The target was the coenzyme Q-binding protein COQ10 START domain-containing protein from Prochlorococcaceae.

Target sequence: MSQLDFNERTIEQTMEVLPGGTRRLAAQLRTRTNFDALWNVLTNYDHLSEFIPNLASSKLVFRDENRIHLRQVGSQEFFGFTFSAEVLLELIENKADGILKFSLLEGDFRRFEGSWAIKQSASGQGSSIIYELIVQGCFGMPVSLIEDRLRIDLTNNLLAVEKASFEMLAKSN

Starting minibinder sequence: SDEAKIRKIYKLLNPKEQVLLEAISLVFFLIYKIGKIIIKNKGGELSEDDKKEIEKYMDQIKQLYEMMLRDNPEKMAEILQ

Computed backbone of the complex, before any changes:
Amino acid sequence: MSQLDFNERTIEQTMEVLPGGTRRLAAQLRTRTNFDALWNVLTNYDHLSEFIPNLASSKLVFRDENRIHLRQVGSQEFFGFTFSAEVLLELIENKADGILKFSLLEGDFRRFEGSWAIKQSASGQGSSIIYELIVQGCFGMPVSLIEDRLRIDLTNNLLAVEKASFEMLAKSN
Amino acid sequence: SDEAKIRKIYKLLNPKEQVLLEAISLVFFLIYKIGKIIIKNKGGELSEDDKKEIEKYMDQIKQLYEMMLRDNPEKMAEILQ
């Protein structure tokens, strides 16, 4: 068990059904790891697929200062078969505010946009990771059929980012 | 909305019917991915990578169809009539 008290971890999550088969998902994880470690993990774009569950690949394809284009392939297993959805995202890094906004340039969704936010706790002990996603599926993949998997992925992705940040800190000692 | 109607219908189905609807939806998703490749080429010659990708999707469609027939033969017979 990590020296940090994971019993205080609460992953608060919501899912809101919007018109047109759109979902708004949000999750928050309170963590004892620090801002710089979390930011470095989240912006290490070519290596995200090494630890993010159901992310088959993640490739930085363009960068101009704080504006990034990132190609990602997510996968899910149904009935023993692997199904993939690809997105090309534009990300805007705002490290000063701890915000990483993303929006869809093209891909297997009609909408796929949102943000990561890292906020230092008011006590100065630890951080919060906040993830927000608005997603609308394409024909043949209505989000209503995958929404339970999206909820599970939301939780697991936050935990994976936290774990990777602790591993980064342990190595830098 | 149509998505809300689909979700309501889905919740009323028994578990075998839910699995069948999910498999049918995945077949349509694979057809969608094939269609995107064809449209992107605008009648041009498909690359070898595109051909392999389409073949993979066609094989997955075939396997999903065989699974649906194996696991839900009576429902599939009703659907195909």
């Amino acid at each position: 068990m990590s020296q940090l008290d994971f019993n205080e971890r609460t992953i608060e999550q919501t899912m809101e059904v919007l018109p047109g088969g759109t979902r708004r998902l949000a999750a928050q994880l309170r963590t004892r790891t620090n801002f710089d470690a979390l930011w470095n993990v989240l912006t290490n774009y070519d290596h995200l697929s090494e630890f993010i569950p159901n992310l088959a690949s993640s490739k930085l394809v363009f960068r101009d200062e704080n504006r990034i284009h990132l190609r990602q392939v997510g996968s899910q297993e149904f009935f023993g078969f692997t199904f993939s959805a690809e997105v090309l995202l534009e990300l805007i890094e705002n490290k000063a505010d701890g915000i990483l906004k993303f929006s869809l340039l093209e891909g297997d969704f009609r909408r796929f946009e949102g943000s990561w936010a890292i906020k230092q706790s008011a006590s100065g002990q630890g951080s919060s990771i906040i993830y927000e996603l608005i997603v609308q599926g394409c024909f043949g993949m209505p989000v209503s059929l995958i929404e339970d998997r999206l909820r599970i992925d939301l939780t697991n992705n936050l935990l994976a980012v936290e774990k990777a940040s602790f591993e980064m800190l342990a190595k830098s000692n | 909305s149509d998505e809300a109607k689909i979700r309501k219908i889905y919740k009323l189905l028994n578990p075998k019917e839910q699995v069948l609807l999910e498999a049918i939806s995945l077949v349509f998703f694979l057809i969608y991915k094939i269609g995107k490749i064809i449209i992107k080429n605008k009648g041009g010659e498909l690359s070898e990578d595109d051909k392999k990708e389409i073949e993979k999707y066609m094989d997955q469609i075939k396997q999903l169809y065989e699974m649906m027939l194996r696991d839900n033969p009576e429902k599939m017979a009703e659907i195909l009539q």

All structures and binding effects here were computed rather than measured, so each is a prediction.

With Leu26→Ile, the binder was predicted to grip the target worse than the starting design, which served as the first template. Leu26, on the binder's second helix, lay against the target's Phe78, Phe79 and Phe83. The isoleucine variant could not be placed reliably. Isoleucine is just as greasy but branches next to the backbone, so its shape may have suited those rings less well.

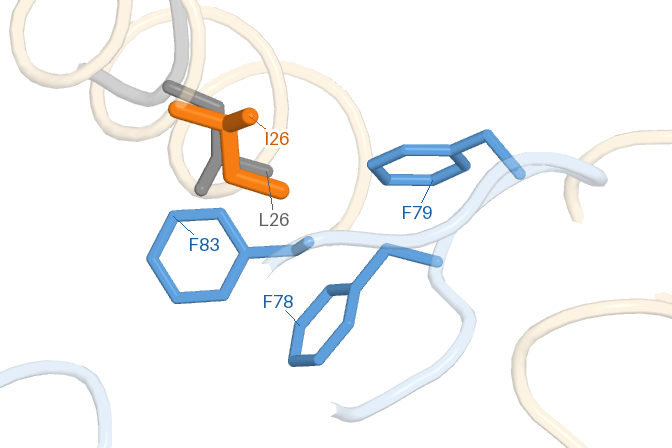
Binder Leu26→Ile, with the old side chain in gray, the new one in orange, and target Phe78, Phe79 and Phe83 in blue. Throughout, dashed lines are the polar contacts of just the one model drawn; a bond that most other predictions lack is treated as absent in the text.

In silico, Phe29→Ser lowered affinity for the target. One turn further along the binder's second helix, Phe29 had covered the target's Cys138 and Met141, and no dependable binding mode emerged with serine. Sulfur-containing side chains pack well against aromatic rings, and a small hydroxyl group was presumably a poor substitute.

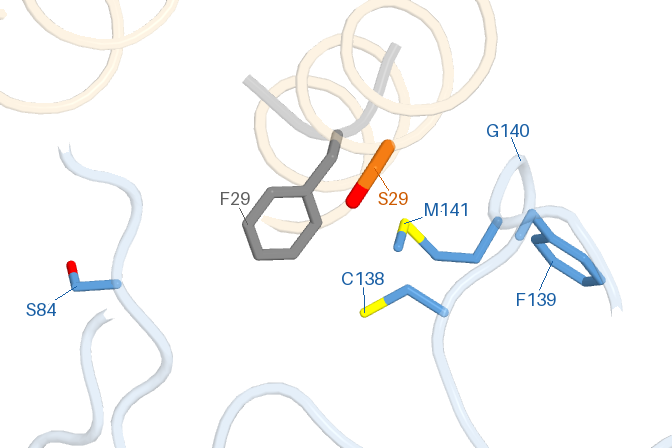
Binder Phe29→Ser beside target Ser84, Cys138, Phe139, Gly140 and Met141.

The modelled interface for Leu26→Val was worse than the template's. The variant's position on the target was uncertain, leaving no contacts to compare. Valine shares isoleucine's early branch and is shorter, which suggested that the target's three phenylalanines favored leucine's reach and forked tip.

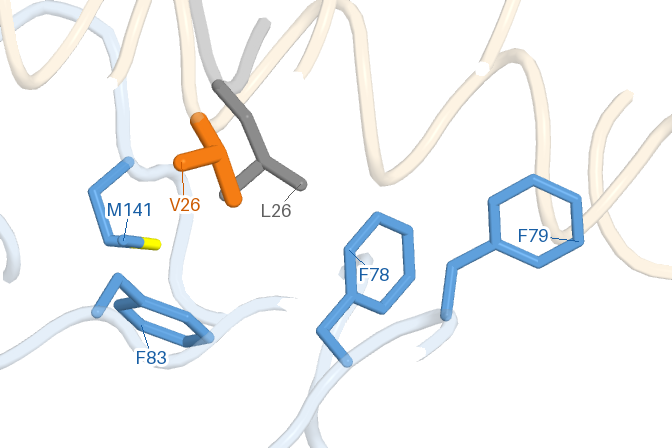
Binder Leu26→Val among target Phe78, Phe79, Phe83 and Met141.

With Lys33→Arg, the binder's predicted hold weakened. In the template, this second-helix lysine formed a hydrogen bond to the backbone of target Ser84 and a salt bridge with target Asp108. Arginine kept the charge but gave no trustworthy complex. Perhaps its broad guanidinium group could not fit where a compact amine had served both partners.

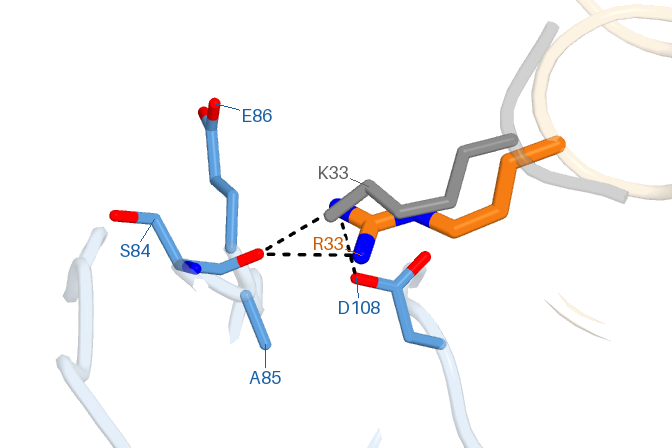
Binder Lys33→Arg near target Ser84, Ala85, Glu86 and Asp108.

Together, Leu26→Pro and Tyr32→Phe lowered the computed affinity. Binder Leu26 had engaged the target's phenylalanine cluster, while Tyr32, on the same helix, rested on target Cys138. The variant found no convincing orientation. A mid-helix proline was the natural suspect, since it breaks backbone hydrogen bonding, but the loss of the tyrosine hydroxyl was never examined alone.

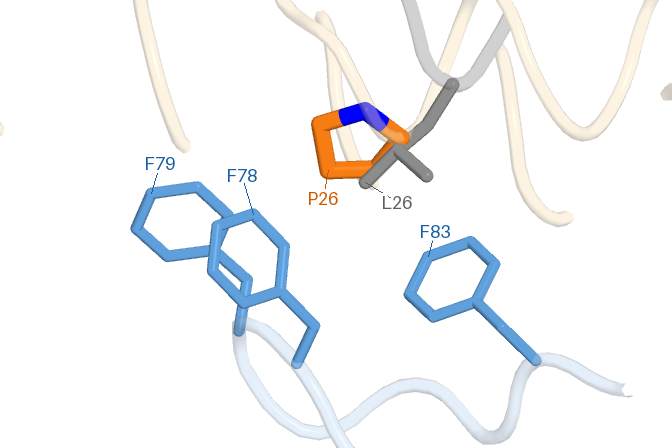
Binder Leu26→Pro with target Phe78, Phe79 and Phe83.

For Arg7→Asp, the predicted interface was far better than the template's. Arg7, on the binder's first helix, had paired with target Glu147 but also sat close to the positive charge of target Arg23. Aspartate gave up that pairing for a salt bridge with Arg23, touched target Gly21, and hydrogen-bonded to both the backbone and side chain of target Ser144. Turning repulsion into attraction probably explained much of the gain.

Elsewhere, binder Glu3 paired with target Arg110, binder Ile6 met target Pro142, and binder Tyr32 hydrogen-bonded to target Asp108, although binder Lys36 lost its bond to the backbone of target Gly107. This variant became the template.

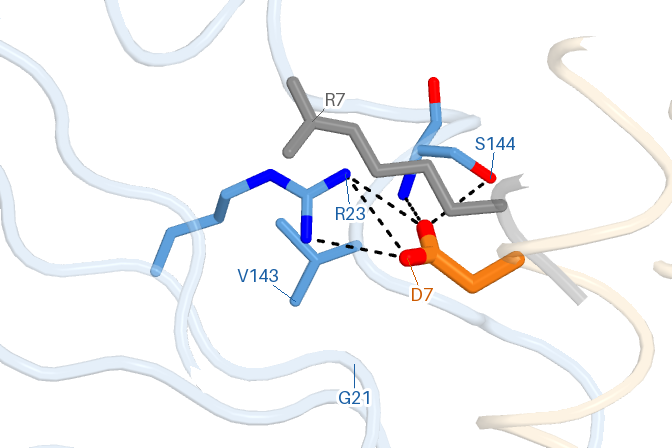
Binder Arg7→Asp near target Gly21, Arg23, Val143 and Ser144, with the old binder laid onto the new pose.

With Ala4→His and Lys33→Val, the binder was expected to grip far worse. Ala4, on its first helix, had sat against target Gly20, and its Lys33 had linked target Ser84 and Asp108. The new complex could not be modelled with confidence. Histidine may have crowded the glycine loop, and valine could make neither of lysine's polar bonds, but their effects could not be separated.

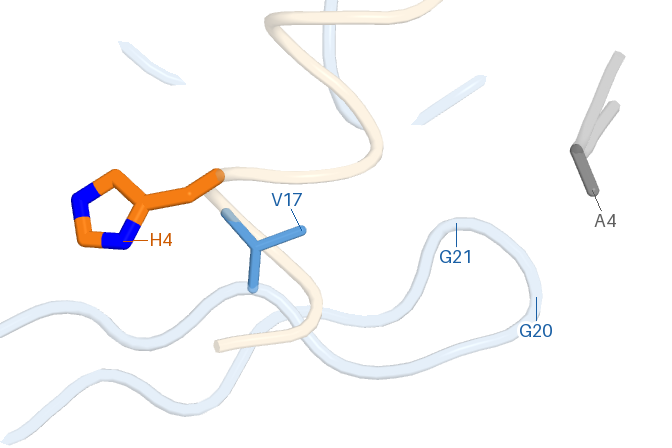
Binder Ala4→His near target Val17, Gly20 and Gly21, with the variant laid onto the earlier design's pose.

In the calculations, Met67→Glu reduced affinity sharply. Met67, on the binder's third helix, had leaned on target Phe79, whereas glutamate made no lasting contact. Binder Glu22 also lost touch with Phe79, though binder Gln60 picked up target Phe81. A carboxylate is costly to strip of water, which probably made it a poor neighbor for this aromatic patch.

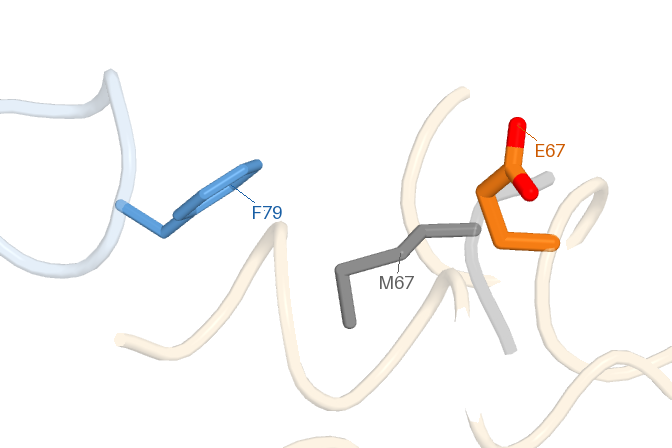
Binder Met67→Glu beside target Phe79.

The interface computed for Glu22→Leu with Ala23→Lys was better than the template's. On the binder's second helix, Glu22 had lain against target Phe79 and Leu145, and leucine now reached target Phe78, Phe79 and Met141. Binder position 23 touched Phe79 both before and after. Binder Leu21 gained target Leu145 and binder Met67 gained target Phe81, while binder Leu64 left target Phe83. Replacing an acid in such oily surroundings plausibly helped, though neither mutation was tried alone. Both were carried forward.

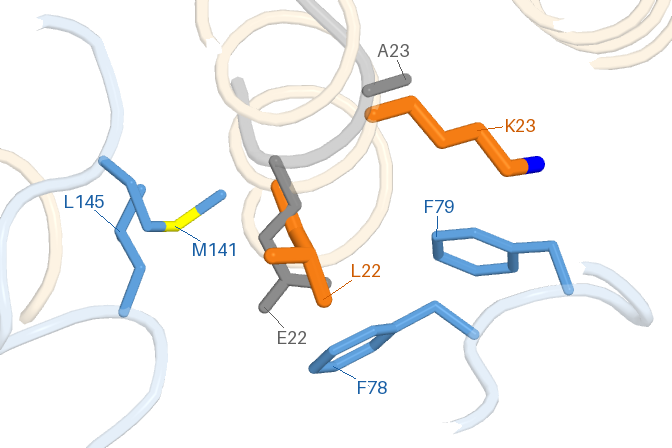
Binder Glu22→Leu and Ala23→Lys with target Phe78, Phe79, Met141 and Leu145.

With Ser25→Met, the predicted grip stayed about the same. The second-helix serine had touched target Met141. Methionine instead reached target Gly140, Pro142 and Leu145, and binder Phe29 added target Ser84. The extra packing brought no clear benefit, for reasons the contacts did not reveal, and the template kept serine.

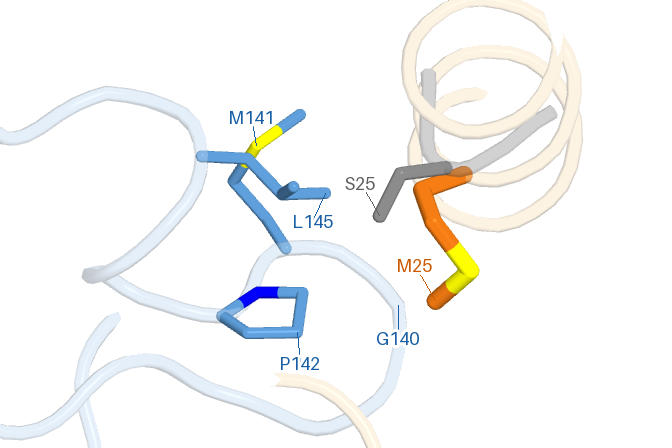
Binder Ser25→Met beside target Gly140, Met141, Pro142 and Leu145.

In silico, Tyr10→Val left affinity essentially unaltered. Either side chain at this first-helix position rested on target Leu145, so a modest hydrophobic group seemed sufficient. A close approach between binder Lys11 and the like-charged target Arg23 also disappeared, without a net gain. Tyrosine stayed.

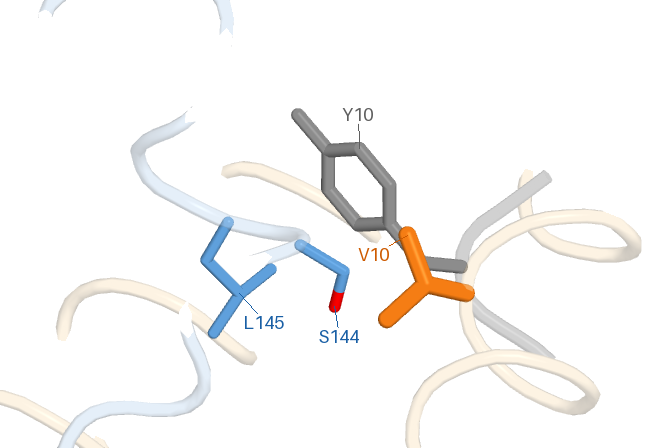
Binder Tyr10→Val next to target Ser144 and Leu145.

The modelled interface for Lys23→Gln was roughly equal to the template's. Glutamine lay on target Phe79 as lysine had, and binder Leu64 reached that ring too. Lysine was retained, but its charge appeared dispensable, which pointed indirectly to binder Leu22 as the more useful half of the earlier pair.

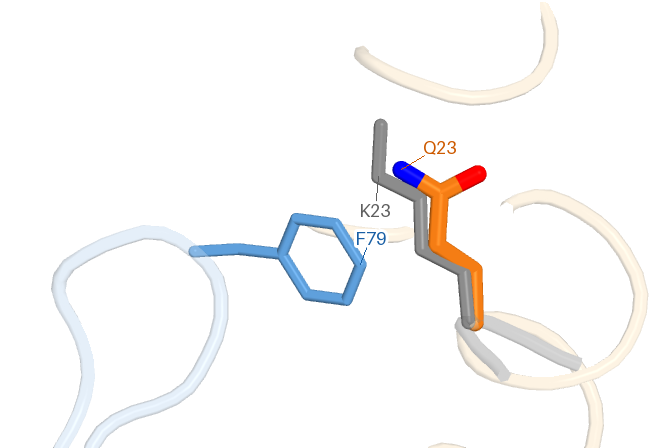
Binder Lys23→Gln beside target Phe79.

With Phe28→Ile, the binder was predicted to hold on about as well as before. Phe28, on its second helix, had only grazed target Phe139 and Gly140. Isoleucine settled against Gly140, and binder Leu64 regained target Phe83. The position seemed peripheral, and the mutation was not kept.

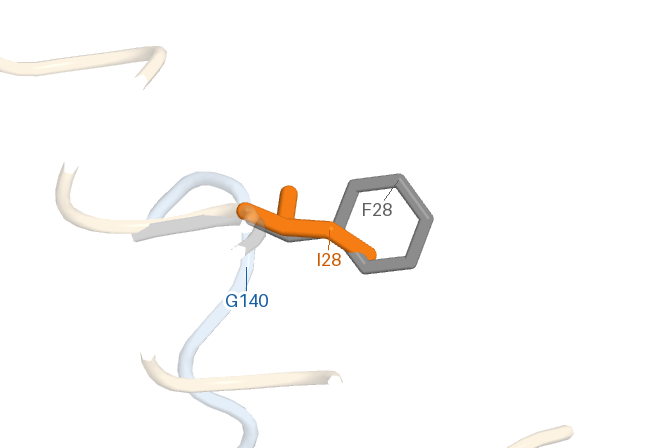
Binder Phe28→Ile next to target Gly140.

Ser1→Thr made no real difference to computed affinity. At the binder's amino terminus, both residues merely brushed target Gly20, so an extra methyl group presumably had little to act on. Binder Ile6 added a contact with target Leu145, but the template remained as it was.

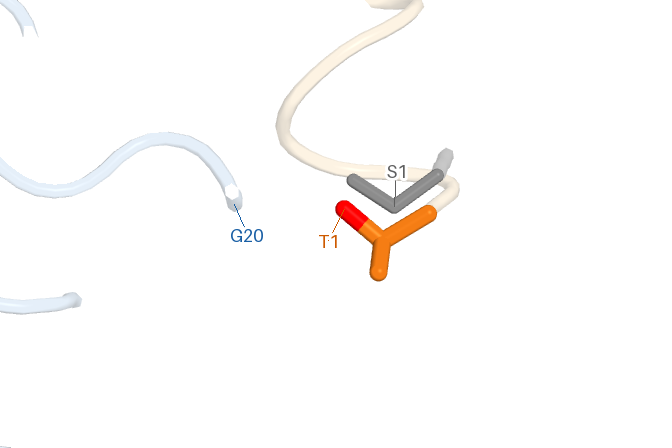
Binder Ser1→Thr near target Gly20.

For Gln60→Met, the predicted interface improved on the template's. This third-helix glutamine had bonded to the backbone of target Thr82 in the starting design, but in the template it simply rested on target Phe81. Methionine spanned both Phe81 and Phe83 of the target, and its flexible, nonpolar chain probably suited those rings better than an amide. Contacts also appeared between binder Ala4 and target Gly20, and between binder Leu64 and target Phe79. Met60 joined the template.

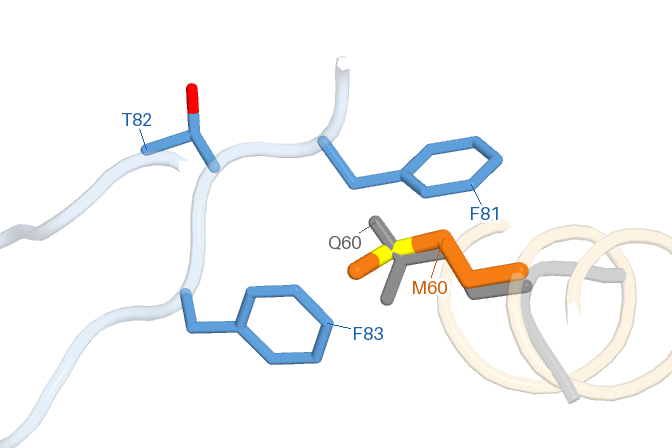
Binder Gln60→Met with target Phe81, Thr82 and Phe83.

With Tyr10→Ser and Leu22→His, the modelled grip loosened. Binder Tyr10 had covered target Ser144 and Leu145, whereas serine scarcely reached Ser144. At binder position 22, histidine kept target Phe79 but traded Phe78 and Met141 for Leu145. Nearby packing shifted as well: binder Ser25, Leu26 and Phe29 gained contacts, while binder Asp7 and Leu21 lost some. Both mutations put more polar groups against a largely hydrophobic surface, so either could have been responsible, and neither was kept.

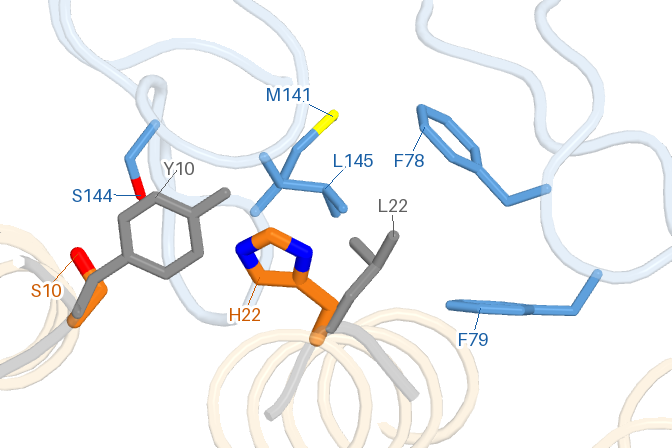
Binder Leu22→His and Tyr10→Ser with target Phe78, Phe79, Met141, Ser144 and Leu145.

In silico, Ile6→Trp with Phe29→Met lowered affinity. On the binder's first helix, tryptophan kept isoleucine's contact with target Pro142 and added Leu145. On the second, methionine held target Phe83 and Met141 but let go of Cys138. Binder Glu3, Ala4 and Tyr32 also lost their respective links to target Arg110, Gly20 and Asp108. The bulky indole may have nudged the first helix, or the phenyl ring may have been missed, and the template was left unchanged.

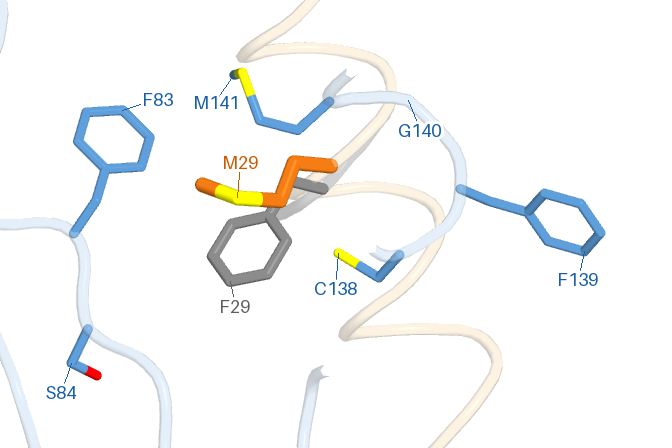
Binder Phe29→Met among target Phe83, Ser84, Cys138, Phe139, Gly140 and Met141.

The best design overall carried Arg7→Asp, Glu22→Leu, Ala23→Lys and Gln60→Met. Its interface was modelled with confidence, and it was predicted to bind far better than the start.

Final sequence: SDEAKIDKIYKLLNPKEQVLLLKISLVFFLIYKIGKIIIKNKGGELSEDDKKEIEKYMDMIKQLYEMMLRDNPEKMAEILQ

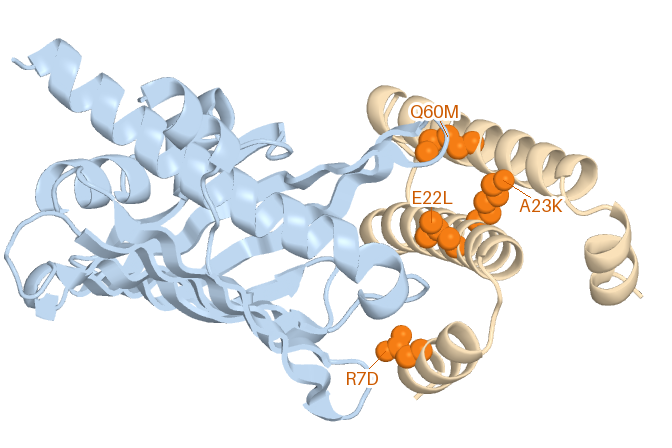
The whole final complex, with the target in pale blue, the binder in pale orange, and side chains that differ from the start as orange spheres.

Taken together, the predictions favored a hydrophobic face against the target's Phe78, Phe79, Phe81, Phe83 and Met141. The binder supplied it chiefly through Leu22, Leu26, Phe29 and Leu30 on the second helix and Met60, Leu64 and Met67 on the third. Shape seemed to matter alongside greasiness, with leucine preferred at 26, an aromatic ring at 29, and methionine over the polar alternatives at 60 and 67.

Around that face, the predictions favored matched charges: binder Asp7 against target Arg23 and Ser144, and binder Lys33 between target Asp108 and the Ser84 backbone. In support, binder Glu3 paired with target Arg110, and binder Tyr32 and Lys36 engaged target Asp108. Binder positions 1, 23, 25 and 28 tolerated the single substitutions tried, and position 10 accepted a smaller hydrophobic residue. On the binder, the models argued against a positive charge at 7, β-branched residues at 26, a small polar residue at 29, an acid at 67, and even the conservative arginine at 33.